User: A binder for this site on a Fis family transcriptional regulator has to satisfy the backbone hydrogen bonds of a strand edge while covering nonpolar side chains that lie among charged ones. How does the starting minibinder meet that problem?

Target: MKALGKREMGRLERELVACLTDACETAKAEIVGFSWLTHRLDPEDFPGSLRITWVFEQEADKAAAVAGDAKARMLALTCQALDHAGIQLDHPAWHVRYDSEEACARVHGGDWGKRLQGH

Starting binder: MSERERERLRERVIREFRELIERMKRRFGGDPTVVILGVSLVLIFPLGQVIIPKSPEVIEILREL

Backbone model:
Amino acid sequence: MKALGKREMGRLERELVACLTDACETAKAEIVGFSWLTHRLDPEDFPGSLRITWVFEQEADKAAAVAGDAKARMLALTCQALDHAGIQLDHPAWHVRYDSEEACARVHGGDWGKRLQGH
Amino acid sequence: MSERERERLRERVIREFRELIERMKRRFGGDPTVVILGVSLVLIFPLGQVIIPKSPEVIEILREL
């Protein structure tokens, strides 16, 4: 099978963004402290390189969400978005990260480009 | 909501939007393309895309910009 072309990857990523936007709006209404969502991928390692990060304002809110029922909810919303976008992953939970503005400020001076580079 | 209250909300929304864009530019190291989808802001950077959910009232104001 041929690798995905640049045009086909762009279409798939746009569909993923649309589906993740729906997930984001749902989560904002339900999950305390959730602020924004971002994703990264390497076109040469798709879909395995896909990383989706749920960002909270405060580390305490992130920790509470991850320790409670909200973690399963964020994973379910992510999986729903991936399914609607037609993206299949063997282990979707391994592609989901949880982070905070507070942690990024403390460790990387607020530089999300650097923060997200290692994941 | 009175006309004066609506104008105060508009001014606050525009100020907060500008501050958000400047903050994200510093954090991601570049100018984003800004798109509105549903009631969310989508900021498109070279490194990835950032989705920030808002409210219908806020989005209606931002569409006027």

Model: All structures and binding verdicts here come from computation, not measurement. The binder's third strand pairs with target L37 and H39, while its sheet rests against the target helix bearing T21, C24 and E25. Its first helix meets target W36 and W112. Each design is built on and compared with the best so far, called the reference, and only improvements carry forward.

User: What do V to I at position 50 and P to A at position 53 together do to binding?

Model: Predicted binding becomes weaker, so both are dropped. In the reference's third strand, V50 touches target W36, and P53 rests on target C24, E25 and K28. The new design cannot be placed reliably, and neither change can be blamed alone.

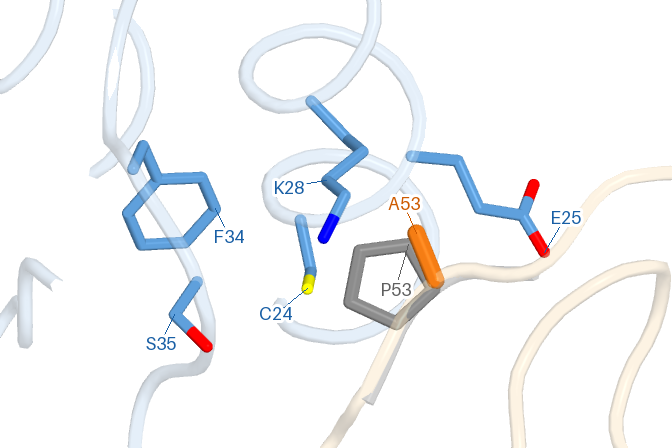
P to A at position 53, with the old side chain gray, the new one orange, and target residues including C24, E25 and K28 blue. Here and below, any dashes link polar atoms that lie close in one sampled model; some don't hold up in repeat predictions, and the text doesn't count them.

User: Do V to K at position 39 and L to E at position 47 make the binder stick better?

Model: No, predicted binding stays roughly where it is, and the reference stands. Both sit in binder loops: V39 contacts target E25, while L47 only grazes the target. The new pose is too uncertain to interpret.

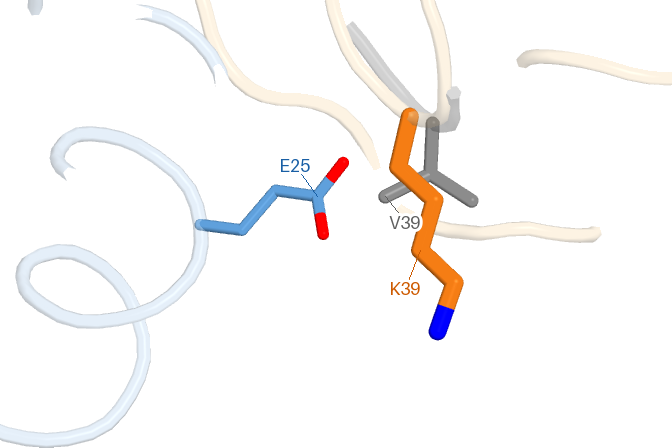
V to K at position 39, beside target E25.

User: Would M to F at position 24 compromise the binder's hold?

Model: Unlikely; the hold is predicted to tighten, and this becomes the reference. On the binder's first helix, methionine touches target W36, whereas phenylalanine reaches both W36 and W112 in this model. A flat aromatic ring plausibly suits these tryptophans better than a flexible chain.

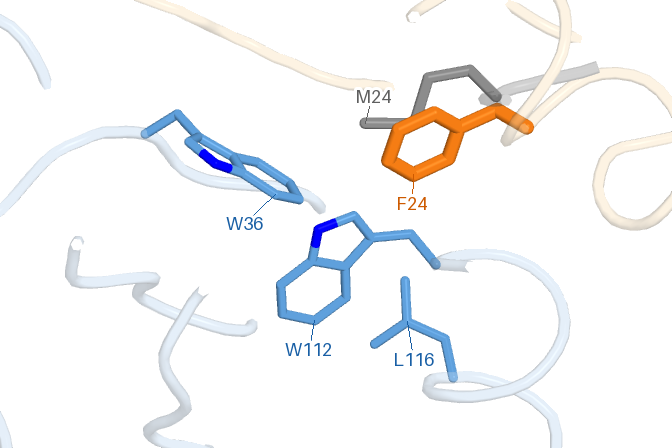
M to F at position 24 near target W36, W112 and L116, with the old binder laid onto the new pose.

User: How would you categorise G to S at position 48?

Model: Strongly affinity-enhancing in the prediction, so serine is carried forward. This binder loop residue skims target H39 and R40 before, and T38 as well afterward. Such faint contacts do not explain the large gain, though serine might restrain the loop leading into the third strand.

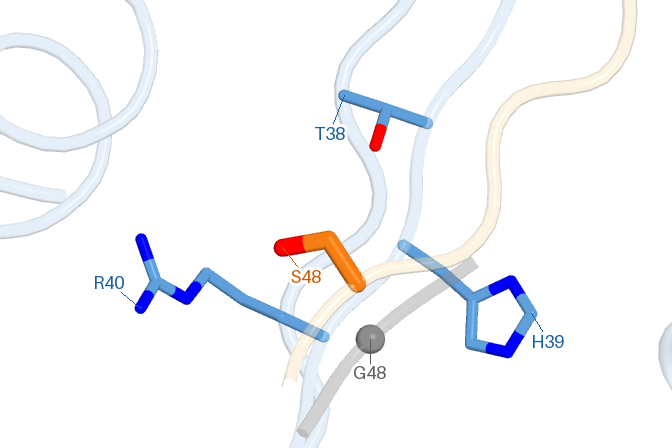
G to S at position 48, beside target T38, H39 and R40.

User: Does R to Q at position 27 weaken or strengthen the grip?

Model: Neither; the modelled grip is essentially unchanged, and arginine stays. From the first helix it forms a salt bridge with target E101 and backbone bonds with W112 and G113. Glutamine instead bonds to the target backbone at G110 and W112. Binder R23 takes over the bridge, which may compensate.

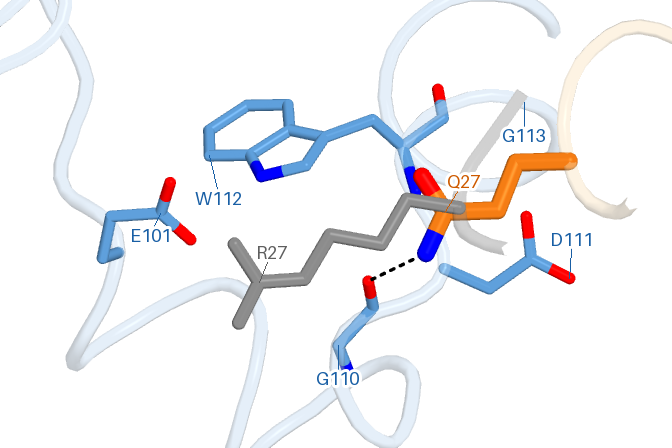
R to Q at position 27, among target E101, G110, D111, W112 and G113.

User: After F to I at position 24, does the binder bind more or less avidly?

Model: Far less avidly, the prediction suggests, so phenylalanine stays. Its contact with target W36 disappears, and isoleucine finds no lasting partner. Binder R27 also stops leaning on target W112. A shorter, branched side chain probably cannot span the gap.

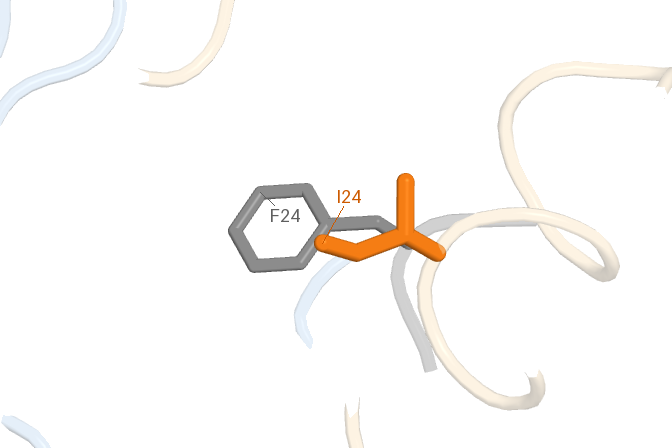
F to I at position 24, with the old binder laid onto the new pose and no target residue close enough to draw.

User: What follows from F to H at position 28 with V to S at position 39?

Model: Predicted binding becomes much weaker, and neither is kept. Binder F28, on the first helix, nestles against target W36, W112 and L116; histidine holds none of them. Serine adds a hydrogen bond to target E25 in place of valine's packing. Losing the nonpolar cluster is a plausible cause, but the changes are not separated.

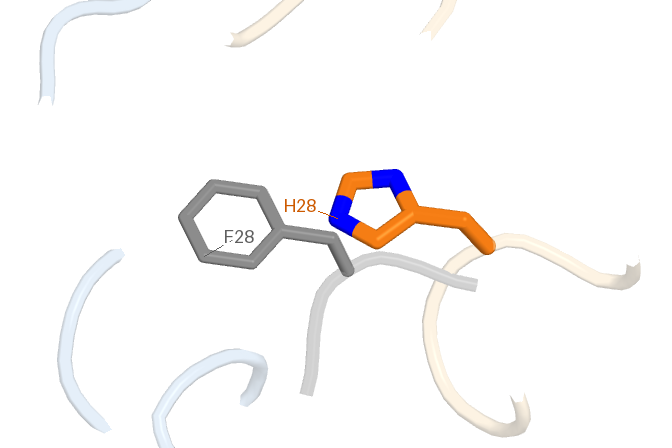
F to H at position 28, with the old binder laid onto the new pose and no target residue near enough to show.

User: Does going back, F to M at position 24, make the binder stick better?

Model: No, it makes predicted binding worse, so the reference holds. Both side chains touch target W36, so the contacts alone do not explain the difference, but it agrees with the earlier preference for a ring here.

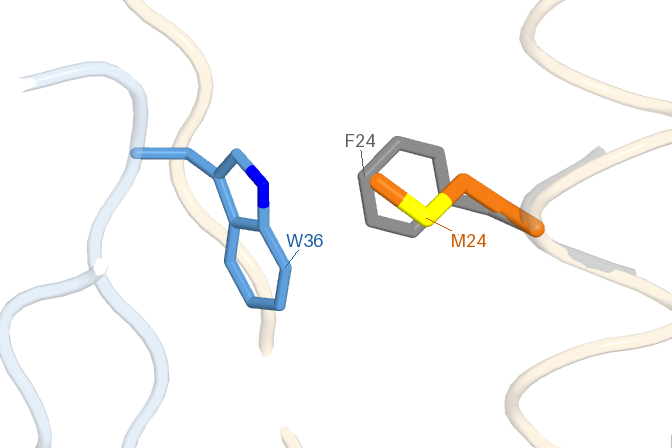
F to M at position 24, beside target W36.

User: Is I to R at position 51 likely to compromise the hold?

Model: Yes, severely in the prediction, and isoleucine stays. From the third strand it lies against target L20, T21 and C24. Arginine keeps these contacts and the backbone pairing with target L37, even adding a hydrogen bond to target H39. Burying a charge in this largely nonpolar spot probably costs more than that bond repays.

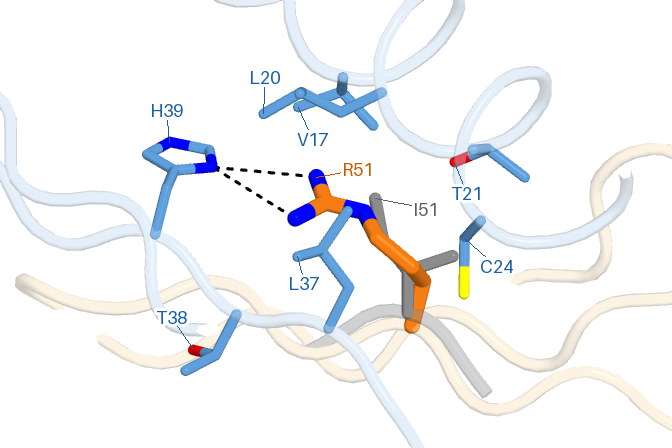
I to R at position 51, among target L20, T21, C24, L37 and H39.

User: How would you classify V to N at position 39 with Q to V at position 49?

Model: Affinity-enhancing as computed; both enter the reference. Asparagine keeps the backbone hydrogen bond to target E25 without valine's packing. Binder V49, in the third strand, gives up glutamine's contacts with target E13 but retains backbone bonds to T38 and H39. Valine's liking for strands may help, though neither change earns the credit alone.

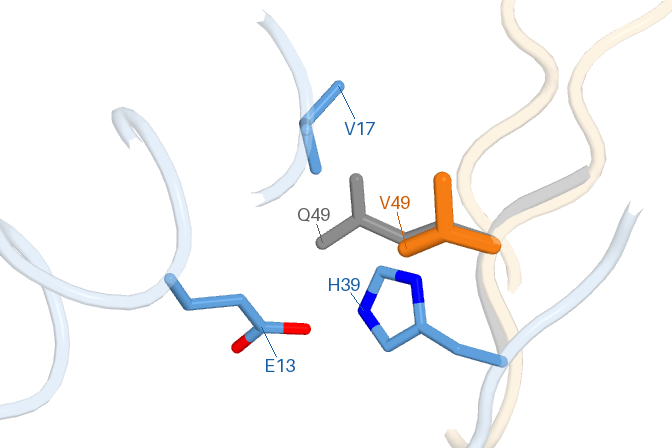
Q to V at position 49, near target E13, V17 and H39.

User: Does V to M at position 49 strengthen or weaken the grip?

Model: It weakens the predicted grip, so valine remains. Methionine keeps the backbone bonds and additionally reaches target E13 and V17. Supporting the strand's shape may matter more here than touching extra surface.

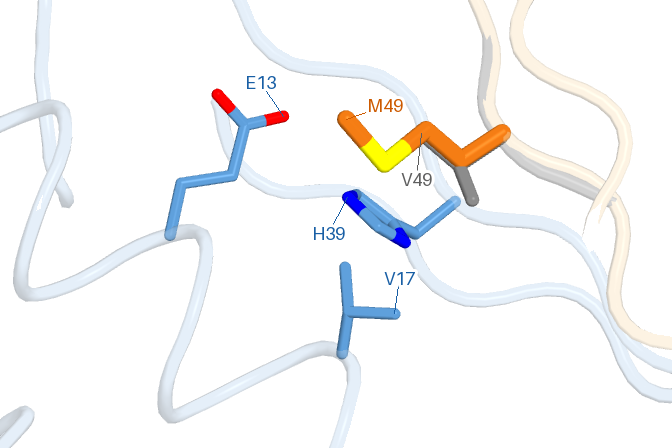
V to M at position 49, near target E13, V17 and H39.

User: With P to R at position 53, is binding more or less avid?

Model: Less avid, according to the model, and proline stays. Arginine still touches target E25 and K28 and bonds to the E25 backbone, but loses target C24. Proline's compact ring may fit this helix surface better.

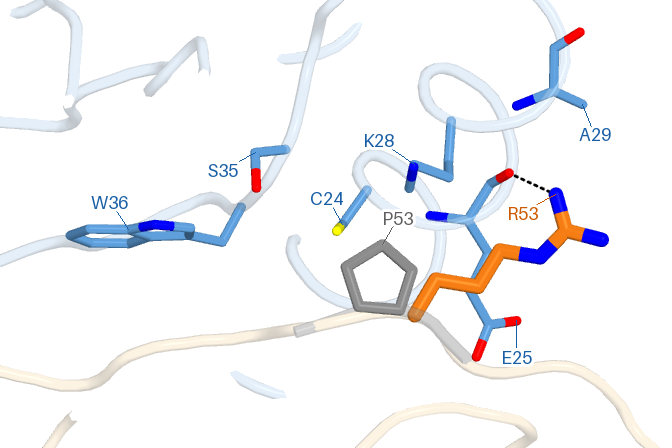
P to R at position 53, near target C24, E25 and K28.

User: What consequence does L to E at position 47 have by itself?

Model: Essentially none for predicted binding, so it is not kept. Leucine brushes target H39, R40 and L41, while glutamate forms a salt bridge with R40. Competition from water may leave that pairing little net benefit.

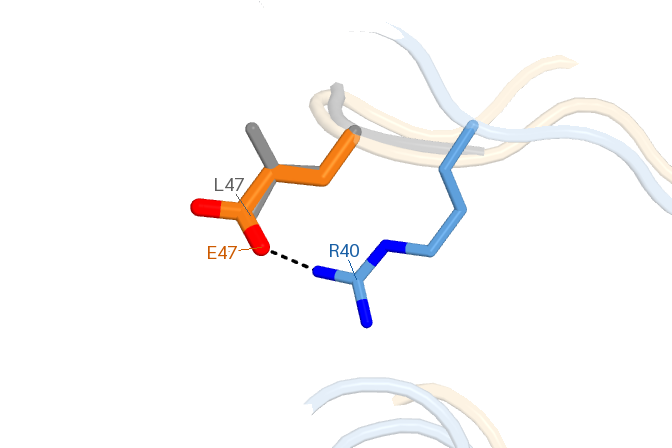
L to E at position 47, beside target R40.

User: Does F to Y at position 28 help the binder stick?

Model: No, predicted binding worsens, and phenylalanine stays. Tyrosine touches target G113 instead of W36, W112 and L116, and binder R27 switches its salt bridge from target E101 to D111. The added hydroxyl seems hard to accommodate in the original niche.

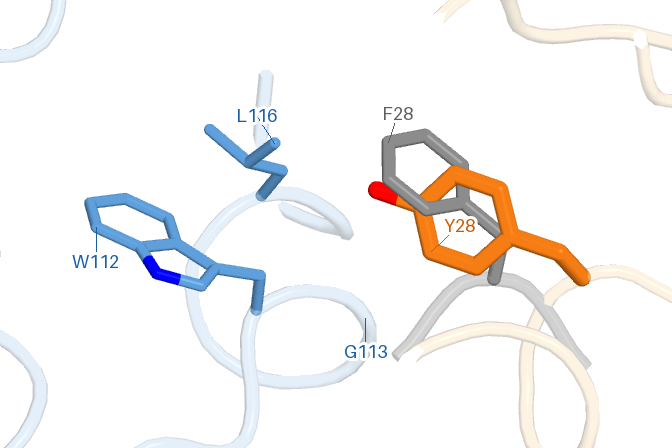
F to Y at position 28 near target W112, G113 and L116, with the old binder laid onto the new pose.

User: Would F to W at position 28 loosen the hold?

Model: Yes, a looser hold is expected, so the reference stands. The larger ring keeps target L116 and gains G113, but loses both target tryptophans. Together with the histidine and tyrosine designs, this suggests a niche selective for both size and polarity.

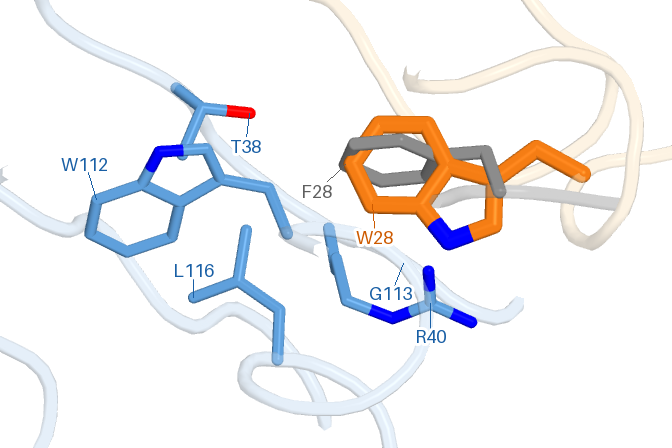
F to W at position 28 near target W112, G113 and L116, with the old binder laid onto the new pose.

User: Which category fits L to E at position 47 with R to E at position 63?

Model: Affinity-neutral by prediction, and neither is adopted. This time binder E47 merely skirts target H39, R40 and L41, as leucine does, so its earlier salt bridge looks unreliable. Position 63, on the binder's second helix, has no persistent target contact with either side chain.

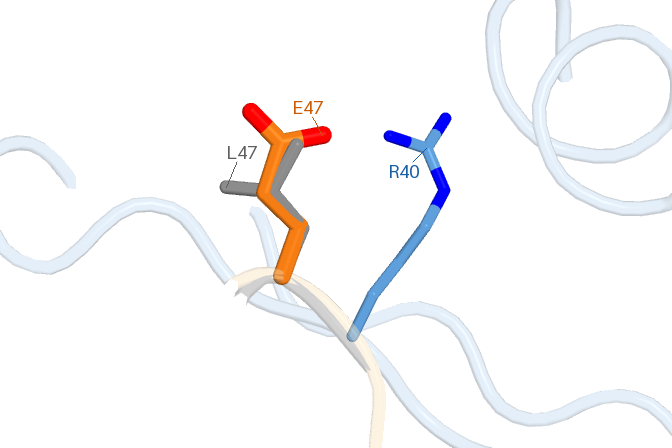
L to E at position 47, shown with target R40.

User: Do L to V at position 37 and I to R at position 51 weaken or strengthen the grip?

Model: They greatly weaken the modelled grip and are discarded. On the binder's first strand, L37 covers target V17, A18 and T21, while valine reaches only T21. Arginine again lies against target L20, T21 and C24. Its large penalty alone on an earlier reference could account for this result, leaving valine's effect unknown.

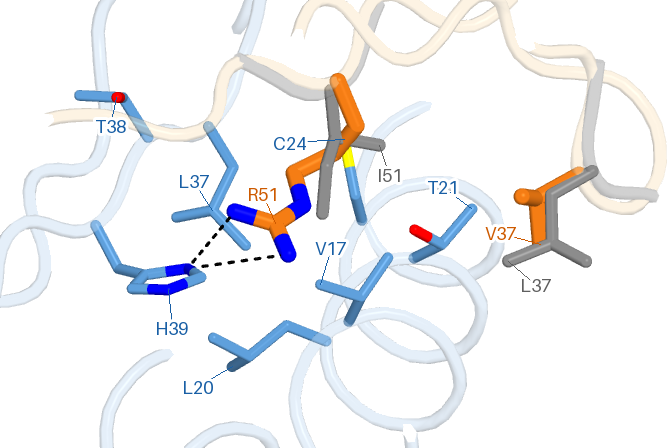
I to R at position 51 and L to V at position 37, near target V17, L20, T21 and C24.

User: On the current reference, does R to Q at position 27 make binding more or less avid?

Model: Apparently neither; predicted binding looks unchanged, and arginine remains. Glutamine again trades the bridge to target E101 for bonds to the backbone of target G110 and W112. Binder R23 again picks up the bridge, suggesting the two arginines can substitute for each other.

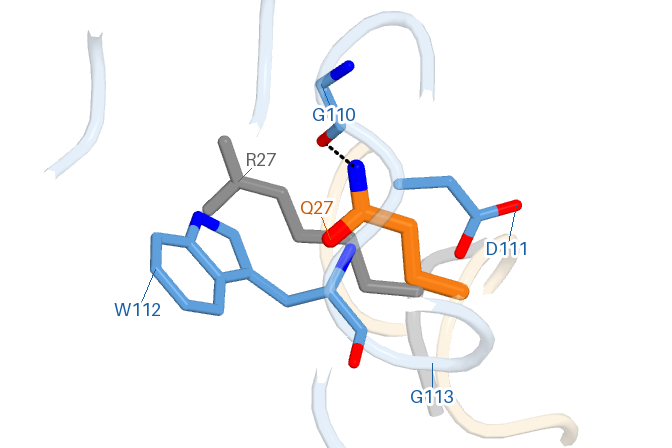
R to Q at position 27 near target G110, D111, W112 and G113, with the old binder laid onto the new pose.

User: What effect does V to I at position 42 have?

Model: Practically none on computed binding, so valine stays. Either side chain rests on target V17 from the binder's second strand, and the extra carbon finds no new partner.

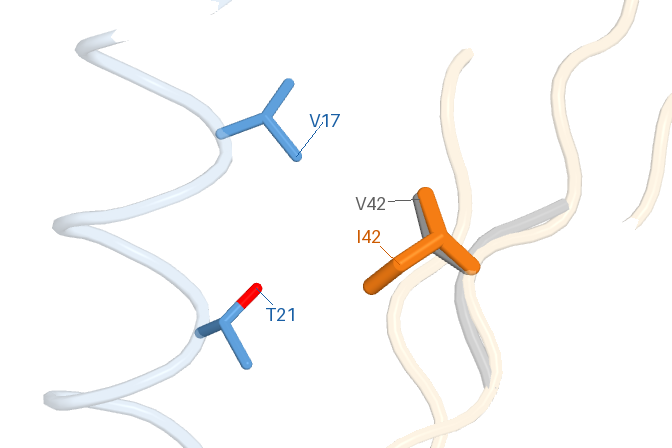
V to I at position 42, near target V17 and T21.

User: Which design is best overall?

Model: The one combining M to F at position 24, V to N at position 39, G to S at position 48 and Q to V at position 49. It is predicted to bind far better than the start, with a confidently modelled interface.

Final binder: MSERERERLRERVIREFRELIERFKRRFGGDPTVVILGNSLVLIFPLSVVIIPKSPEVIEILREL

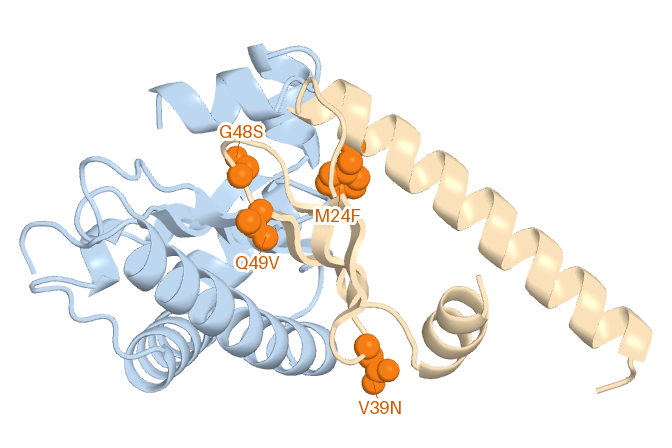
The whole final complex, with the target pale blue, the binder pale orange, and side chains that differ from the start as orange spheres.

User: What does this target want from a binder?

Model: The predictions favor a paired strand flanked by well-fitted nonpolar side chains. Binder positions 49 and 51 supply backbone bonds to target H39 and L37, with valine preferred over methionine at 49 and isoleucine over arginine at 51. Binder L37, V42 and P53 cover the target helix, while binder N39 and S40 hydrogen-bond to its E25. Phenylalanines at binder positions 24 and 28 suit the patch around target W36 and W112, and serine is strongly favored over glycine at 48, for reasons the contacts leave open.

The substitutions tried at binder positions 27, 42, 47 and 63 make little predicted difference. The predictions argue against arginine at 51 or 53, isoleucine or methionine at 24, and a larger or more polar ring at 28. An extra hydrogen bond or salt bridge is not enough reason to expect tighter binding, especially where it disturbs a good nonpolar fit.